# Shaping a nanobody against a response regulator domain

An exposed phenylalanine sits on a helix of the target, a response regulatory domain-containing protein from the Parcubacteria group, offering an aromatic surface in a site rich in acidic side chains. The structures and outcomes described here are all predictions, with no binding measurements behind them.

Target sequence: MAYQILLCEDEEFVARSYKRKLELEGFIVHHAHNGQEAIDMIFGSEKFDLVLMDLMMPLKTGFEVLTEVVDSDNESVKKVPIIVASNLGQIADIEEAKKLGAVDFVVKSNISLKELVLKIRQYLPQ

Starting nanobody: DVQLVESGGGLVQPGGSLRLSCAASESIAGIVYMAWYRQGPGEQRELVAVITRRRKTNYADSVKGRFTISRDNAKNMVYLLMSNLRPEDTAVYYCNRDALAPWGQGTQVTVSS

In silico complex, binder last:
């Protein structure tokens, strides 16, 4: 079965580009358009193998989404790896994301899709 | 929009203690997490401690065991209890709801021998 990726990205062109490229790599990609939709989908009935999450989103930031996950009693939700993918790359942003439970952080301008796919595969179950 | 005002800083000798306060203009009960940050002279702002709505905490490695963050939702207050202070803890300390929100003026902590 193909791995299920949740892409949390509010910019439609960026989301469409990432979704298309990940689908060509064999992933099933679901799209959350803002931080509240990300929370609703993460805690919903659909199970995901990995979350790729932007920090700057309407309604709730990626930091707030991370906090809702770490603050949850739902152990199956907390086991899902979350990679933060952001245009922001300051040390404080990286440290905050990791202290709130992100497994990794990538700066979108610094990473190719091939590199991102390799990084995603590192966190998927074998 | 919630306004946050930091206070409780001051001059203290090494090994001393201070309690910083963060007063909110509105209820913090619904705020998903609160955090303390600091910025030393010529340094980038760094995360010091976080506390979630359910009071789960996490700390920068440099302050673990010496600092304690707490929140009092009834008083709309967040605190940072700092003990065994060191000269390298000298900084302006800020409280915020995340690193992306606007910053207040902060409160100066100076640890000098």
């Amino acid at each position: 079965m193909a791995y299920q990726i949740l892409l949390c990205e509010d910019e439609e062109f960026v989301a469409r580009s990432y979704k298309r490229k990940l689908e060509l790599e064999g992933f099933i990609v679901h799209h959350a358009h803002n931080g509240q939709e990300a929370i609703d989908m993460i805690f919903g009935s659909e199970k995901f193998d990995l979350v790729l999450m932007d920090l700057m989103m309407p309604l709730k930031t990626g930091f707030e989404v991370l906090t809702e996950v770490v603050d949850s009693d739902n152990e199956s939700v907390k086991k899902v790896p979350i990679i933060v993918a952001s245009n922001l790359g300051q040390i404080a942003d990286i440290e905050e994301a990791k202290k709130l439970g992100a497994v990794d952080f990538v700066v979108k301008s610094n990473i190719s899709l091939k590199e991102l796919v390799l990084k995603i595969r590192q966190y998927l179950p074998q | 929009d919630v306004q946050l005002v930091e206070s409780g800083g001051g001059l203290v000798q090494p090994g001393g203690s201070l309690r910083l306060s963060c007063a909110a203009s509105e209820s913090i009960a619904g705020i998903v997490y609160m955090a303390w940050y600091r910025q030393g002279p010529g340094e980038q702002r760094e995360l010091v401690a976080v506390i979630t709505r359910r009071r789960k905490t996490n700390y920068a490695d440099s302050v673990k065991g010496r600092f304690t963050i707490s929140r009092d939702n009834a008083k709309n207050m967040v605190y940072l209890l700092m003990s065994n202070l060191r000269p390298e803890d000298t900084a302006v300390y800020y409280c915020n709801r995340d690193a992306l929100a606007p910053w207040g003026q902060g409160t100066q902590v100076t640890v000098s021998s």

Residues are numbered sequentially along each chain, without an antibody numbering scheme. Each mutant is made from and compared with the parent sequence, meaning the best design so far.

## CDR1 and CDR3 along the Phe63 helix

Problem: What does Val32Ala in the binder's CDR1 do?

Solution: The mutant comes out about level in the prediction, so valine stays. Valine rests against target Thr67 and Glu68, while the shorter alanine reaches only Thr67. The Glu68 contact appears to contribute little.

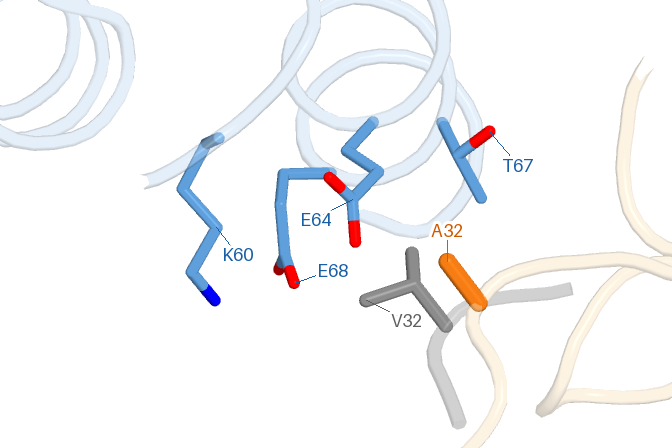
Val32Ala, with the old side chain in gray, the new one in orange, and target Lys60, Glu64, Thr67 and Glu68 in blue. Here and below, any dashes link polar atoms that lie close in one sampled model; the text follows the consensus of the predictions, so the two can differ.

Problem: How does Asp98His in CDR3 fare?

Solution: It comes out behind in the prediction. Aspartate hydrogen-bonds to target Thr61 and touches Phe63, although it lies near the similarly charged Glu64. Histidine cannot be placed reliably, so the cause is uncertain, but its ring may be too bulky here.

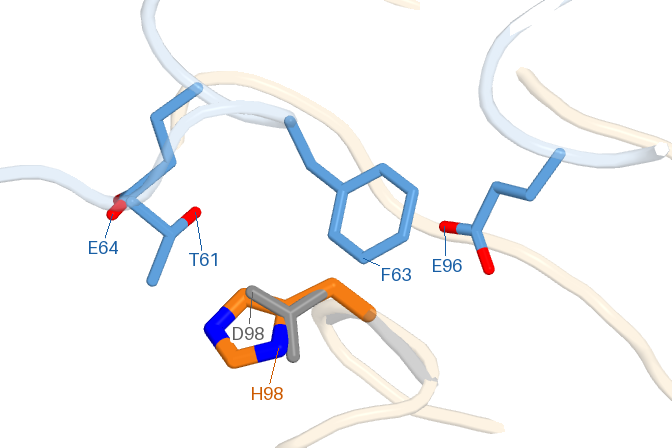
Asp98His beside target Thr61, Phe63, Glu64 and Glu96.

Problem: What follows from Tyr33Thr in CDR1?

Solution: The prediction puts this mutant behind. Tyrosine lies against target Phe63, Thr67, Glu96 and Leu100 and hydrogen-bonds to Glu96. The mutant has no dependable modelled arrangement, and threonine is probably too short to span that patch.

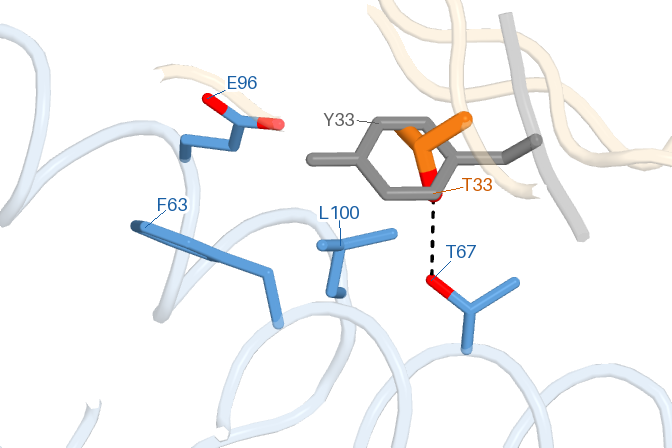
Tyr33Thr with target Phe63, Thr67, Glu96 and Leu100.

## CDR2 beside target Asp71

Problem: What happens with Arg54Lys in CDR2?

Solution: Lysine comes out ahead in the prediction and enters the parent sequence. Both residues hydrogen-bond to target Asp71, rest against it and form a salt bridge with Asp73, as suits a positive charge beside acids. Elsewhere, binder Val32 gains contact with target Glu64, and binder Lys56 loses contact with Asp71. These shifts do not clearly explain the gain.

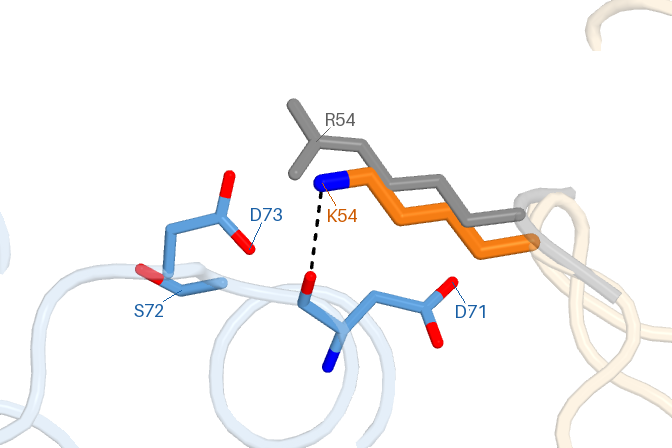
Arg54Lys near target Asp71, Ser72 and Asp73.

## CDR3 facing target Asp93 and Glu96

Problem: How does Ala99Ser in CDR3 compare?

Solution: It comes out ahead in the prediction and is carried forward. Alanine only grazes target Phe63, Asp93 and Glu96. Serine hydrogen-bonds to both acids and adds a bond from its backbone to Glu96, so a small donor seems well matched to this spot. Binder Gln44, Leu47 and Lys56 also gain contacts with target Ile91, Glu95 and Asp71, respectively, while binder Val32 and Leu100 lose those with target Glu68 and Leu55.

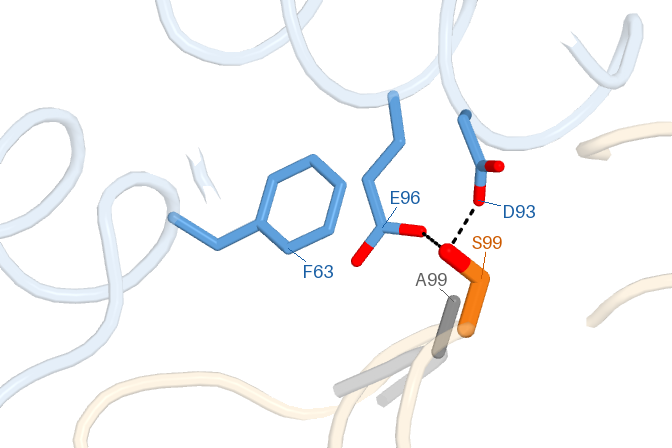
Ala99Ser with target Phe63, Asp93 and Glu96.

Problem: What does Ser99Pro do at the same position?

Solution: Proline falls behind in the prediction. It leans on target Phe63 and Glu96, but has neither a hydroxyl nor a backbone NH, and the loss of serine's hydrogen bonds is the likely cost. Among other shifts, binder Asp98 leaves target Phe63, bonds to Thr61 and comes close to the negative Glu64.

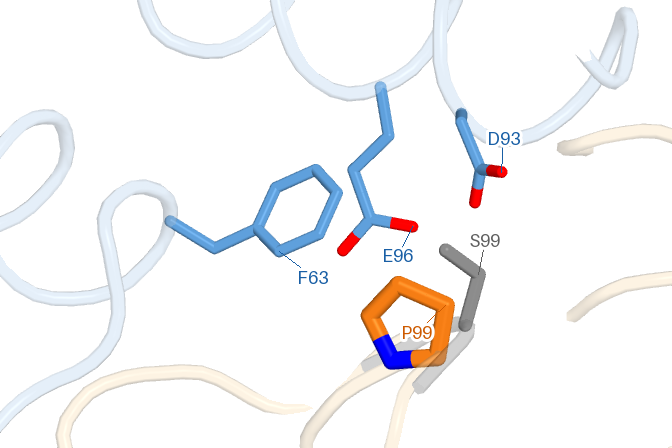
Ser99Pro beside target Phe63, Asp93 and Glu96.

## The loops across the helical face

Problem: What comes of combining Tyr33Phe in CDR1 with Ser99Ile and Leu100Gly in CDR3?

Solution: The combination lands far behind in the prediction, with no reliable placement. It removes the hydroxyls that bond to target Asp93 and Glu96, along with the leucine side chain covering target Met56, Thr61 and Phe63. The loss cannot be assigned to any single replacement.

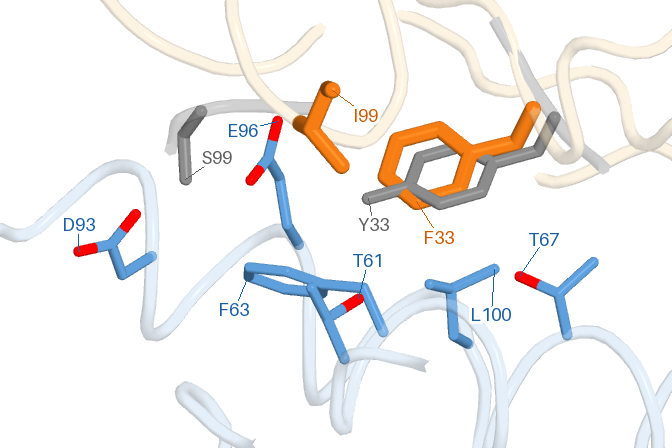
Tyr33Phe and Ser99Ile with target Thr61, Phe63, Thr67, Asp93, Glu96 and Leu100.

Problem: Where does Val32Ile in CDR1 leave the design?

Solution: The prediction is essentially a tie, and valine stays. Isoleucine keeps the contacts with target Glu64 and Thr67 and also reaches Lys60. Extra hydrocarbon against these polar residues seems to bring little.

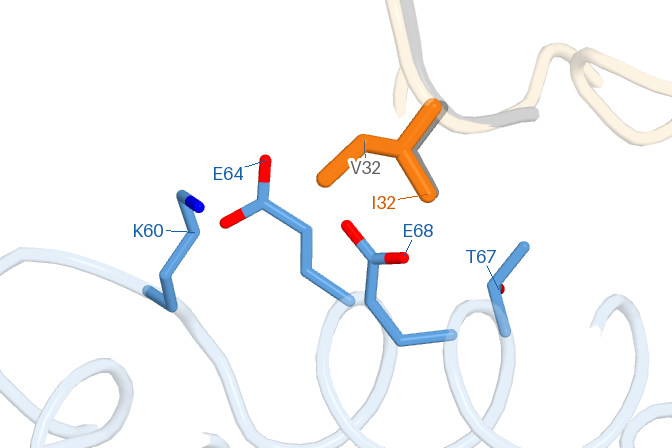
Val32Ile near target Lys60, Glu64, Thr67 and Glu68.

Problem: How do Tyr33Val, Thr52Ile and Ser99Tyr, one in each CDR, fare together?

Solution: They come out far behind in the prediction. In the parent sequence, Tyr33 covers the patch around target Phe63, binder Thr52 touches target Thr67 and hydrogen-bonds to Asp71, and binder Ser99 bonds to target Asp93 and Glu96. The mutant's geometry is uncertain, but a lost ring, a lost hydroxyl and added bulk could each contribute.

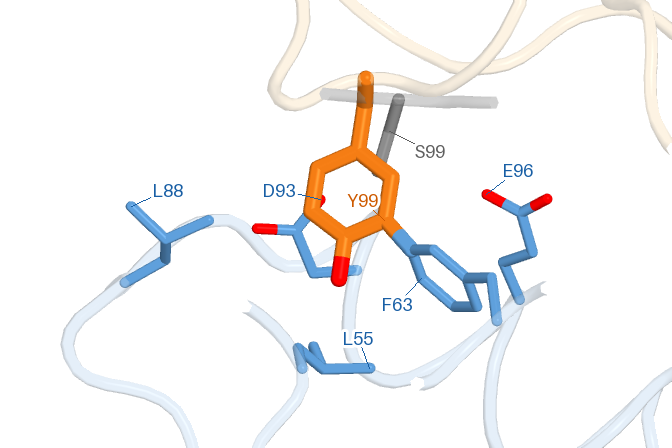
Ser99Tyr with target Leu55, Phe63, Leu88, Asp93 and Glu96.

Problem: What about Val32Pro, Asn58Tyr and Leu100Phe, also spread over the three CDRs?

Solution: In the prediction, this mutant trails far behind, and its position on the target is unresolved. Proline may constrain CDR1 beside target Glu64 and Thr67, tyrosine may forfeit asparagine's bond to the backbone of target Lys99, and phenylalanine may crowd target Met56, Thr61 and Phe63. These possibilities cannot be separated.

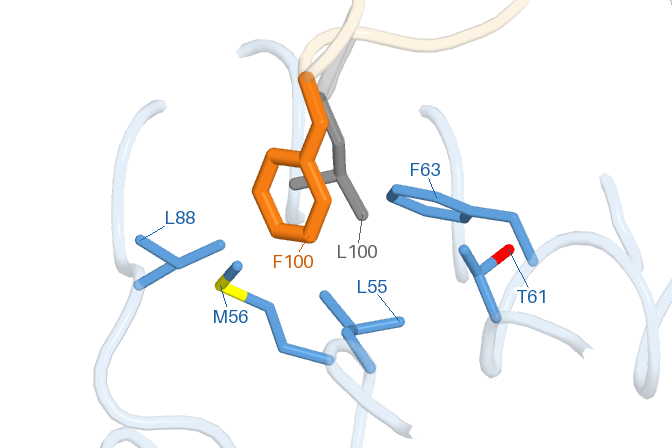
Leu100Phe, laid onto the parent sequence's pose, with target Leu55, Met56, Thr61, Phe63 and Leu88.

Problem: What is the effect of Leu100Ile in the binder's CDR3?

Solution: Isoleucine comes out behind in the prediction. It keeps target Phe63 but trades Met56 and Thr61 for Leu88, suggesting that side-chain shape matters as well as hydrophobicity. Binder Ser99 also gains contact with target Ala92, while binder Lys54 loses the bond from its backbone to target Asp71.

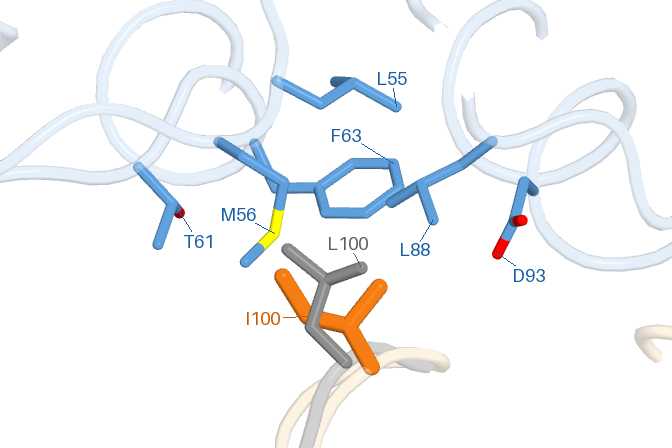
Leu100Ile among target Leu55, Met56, Thr61, Phe63, Leu88 and Asp93.

Problem: How does Val32Asn in CDR1 fare alongside Val50Glu and Lys54His in CDR2?

Solution: The prediction places the trio far behind, without a trustworthy arrangement. Binder Val32 normally touches target Glu64 and Thr67, and Val50 just brushes target Lys99 and Leu100. Glutamate might bury a charge there, and histidine might disturb lysine's bonds to target Asp71, but no replacement is isolated.

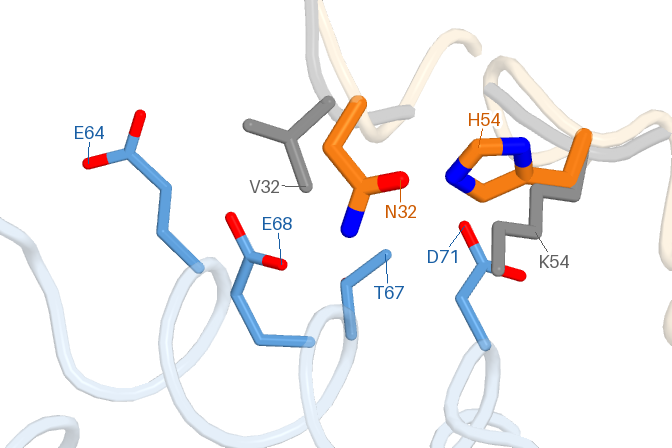
Val32Asn and Lys54His, laid onto the parent sequence's pose, with target Glu64, Thr67, Glu68 and Asp71.

## Around target Phe63

Problem: What does Asp98Ser in CDR3 do?

Solution: It comes out far ahead in the prediction and joins the parent sequence. Aspartate rests on target Phe63, whereas serine hardly reaches Phe63 or Glu96, so new contacts do not explain the gain. Removing a negative charge near an acidic surface is a plausible reason. Histidine also removes that charge yet falls behind in an earlier parent sequence, so small size probably matters too.

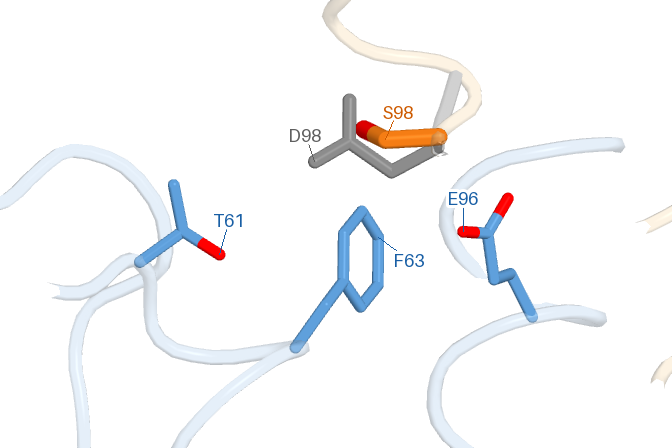
Asp98Ser beside target Thr61, Phe63 and Glu96.

Problem: How does Tyr33Glu in CDR1 compare?

Solution: Glutamate ends up far behind in the prediction and cannot be positioned with confidence. It removes the ring that covers target Phe63, Thr67 and Leu100, and would probably put a negative charge next to target Glu96, tyrosine's hydrogen-bond partner.

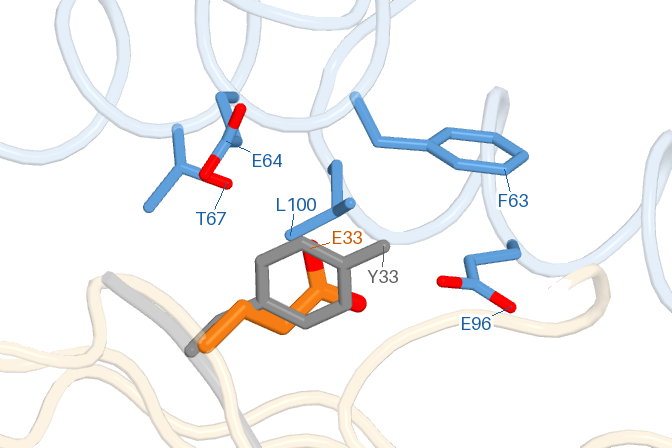
Tyr33Glu, laid onto the parent sequence's pose, with target Phe63, Glu64, Thr67, Glu96 and Leu100.

Problem: What results from Val32Ser and Tyr33Phe in CDR1 together with Arg55Gly in CDR2?

Solution: The mutant comes out ahead in the prediction, and all three replacements are kept. Phenylalanine preserves tyrosine's packing against target Phe63, Thr67, Glu96 and Leu100 without the hydrogen bond. Binder Ser32 retains target Thr67 but releases Glu64, and binder Ser99 gains contact with target Ala92. Neither residue at position 55 engages the target consistently. The source of the gain is unclear, though the ring's hydroxyl appears dispensable.

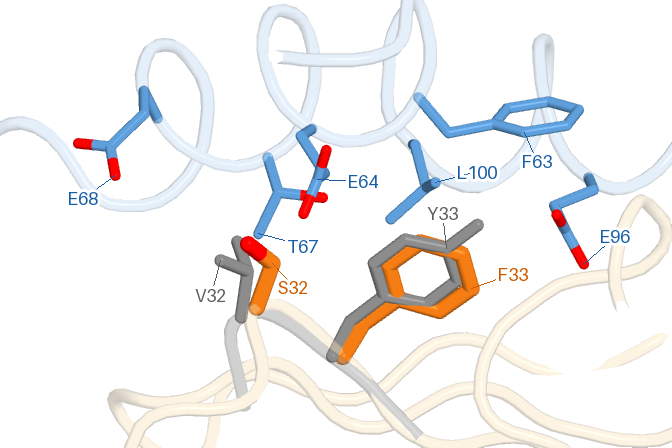
Tyr33Phe and Val32Ser with target Phe63, Glu64, Thr67, Glu68, Glu96 and Leu100.

## The site's charged side chains

Problem: What happens with Asn58Glu in CDR2?

Solution: This replacement drops far behind in the prediction. Glutamate still lies against target Lys99 but loses asparagine's hydrogen bond to that residue's backbone, and binder Tyr37 stops packing against target Glu96. Although an acid beside a lysine looks attractive, the position seems to need a hydrogen-bond donor, which a carboxylate lacks.

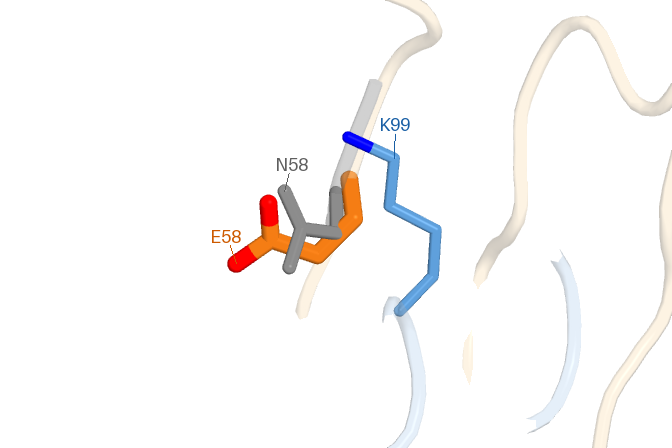
Asn58Glu beside target Lys99.

Problem: How do Ser32Val, Phe33Tyr and Lys54Arg, which restore starting residues in CDR1 and CDR2, fare?

Solution: Together they come out behind in the prediction. Valine regains target Glu64, tyrosine bonds to Glu96, and arginine makes a salt bridge with Asp73 that lysine no longer makes in this parent sequence. Binder Ser99 loses contact with target Ala92. The contacts, mostly gains, do not explain the decline.

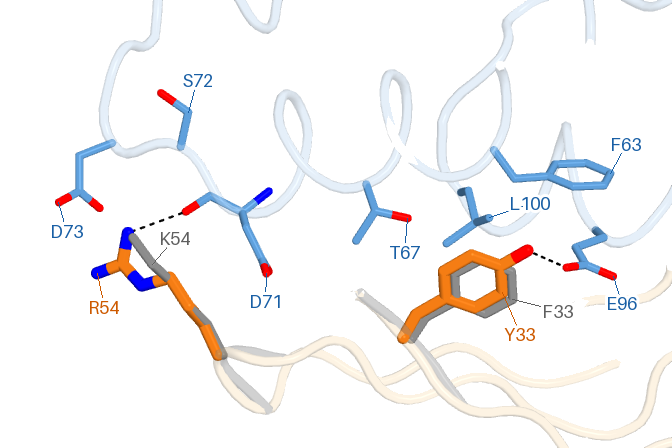
Phe33Tyr and Lys54Arg with target Phe63, Thr67, Asp71, Asp73, Glu96 and Leu100.

Problem: What does Lys54Arg do alone?

Solution: It comes out roughly even in the prediction, so lysine stays. Arginine keeps the bonds to target Asp71 and adds the Asp73 salt bridge without evident benefit. Lysine's earlier advantage therefore seems to depend on context, and the preceding mutant's decline more likely involves binder positions 32 and 33.

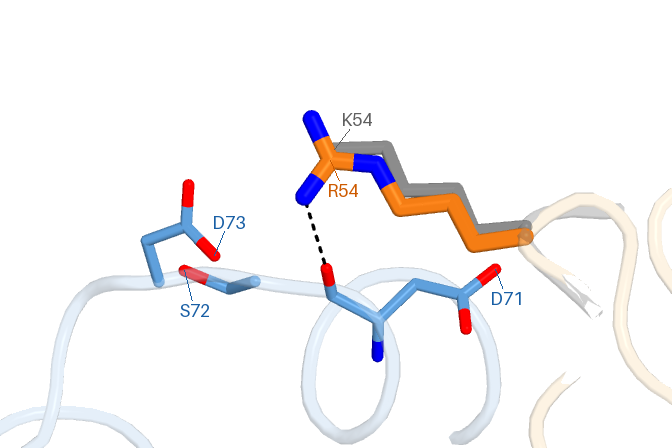
Lys54Arg near target Asp71, Ser72 and Asp73.

Problem: Where does Ser99Asp in CDR3 leave the design?

Solution: The prediction leaves it far behind. Aspartate still touches target Ala92 and bonds to the backbone of Asp93, but it loses serine's bonds and sets a negative charge beside Asp93 and Glu96, making repulsion a likely cause. Binder Phe33 and Tyr37 also lose their packing against target Thr67 and Glu96, respectively.

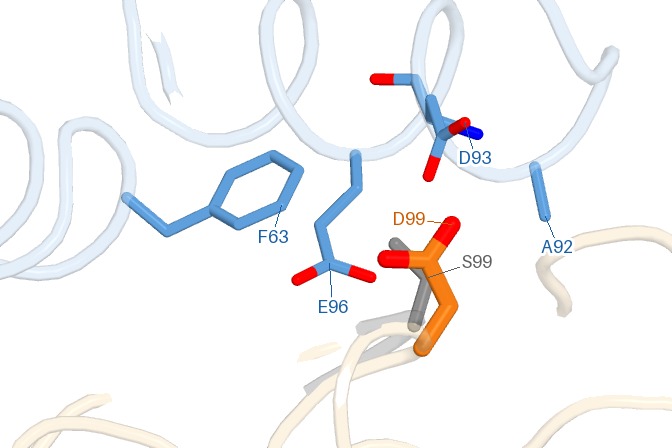
Ser99Asp with target Phe63, Ala92, Asp93 and Glu96.

## The whole interface

The best design carries Val32Ser, Tyr33Phe, Arg54Lys, Arg55Gly, Asp98Ser and Ala99Ser. It comes out far ahead of the starting nanobody in the prediction, and its interface is modelled with confidence.

Final sequence: DVQLVESGGGLVQPGGSLRLSCAASESIAGISFMAWYRQGPGEQRELVAVITRKGKTNYADSVKGRFTISRDNAKNMVYLLMSNLRPEDTAVYYCNRSSLAPWGQGTQVTVSS

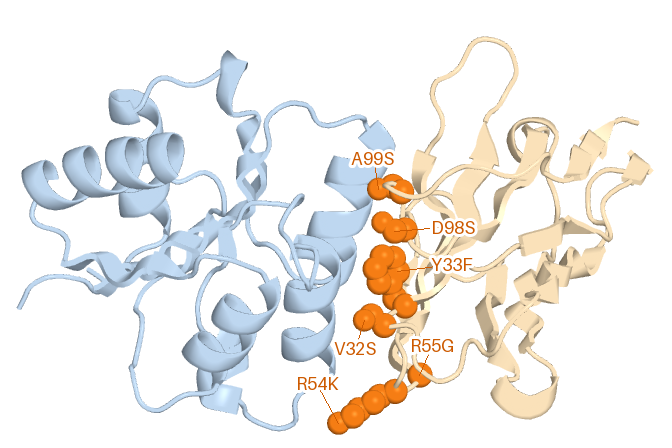
The final complex, with the target in pale blue, the binder in pale orange and the side chains that differ from the start as orange spheres.

The predictions favor a binder that covers target Phe63 with an aromatic ring at position 33 and a leucine at position 100. Phenylalanine and tyrosine both supply that ring, while isoleucine is a poorer substitute for the leucine. In CDR3, the preference is for a small, uncharged residue at 98 and a small hydrogen-bond donor at 99, facing target Asp93 and Glu96. Serine suits both.

In CDR2, the favored designs keep Asn58 bonded to the backbone of target Lys99, with Thr52 and either lysine or arginine at 54 holding target Asp71. Binder position 32 in CDR1 tolerates several small or aliphatic side chains. The modelled framework also takes part, with binder Tyr37 bonding to target Glu96 and binder Asp61 pairing with target Lys99, although no mutant tests either position.

The predictions argue against acidic side chains at binder positions 33, 58, 98 and 99, against losing the ring at 33, and against giving up the hydrogen-bond donors at 58 and 99.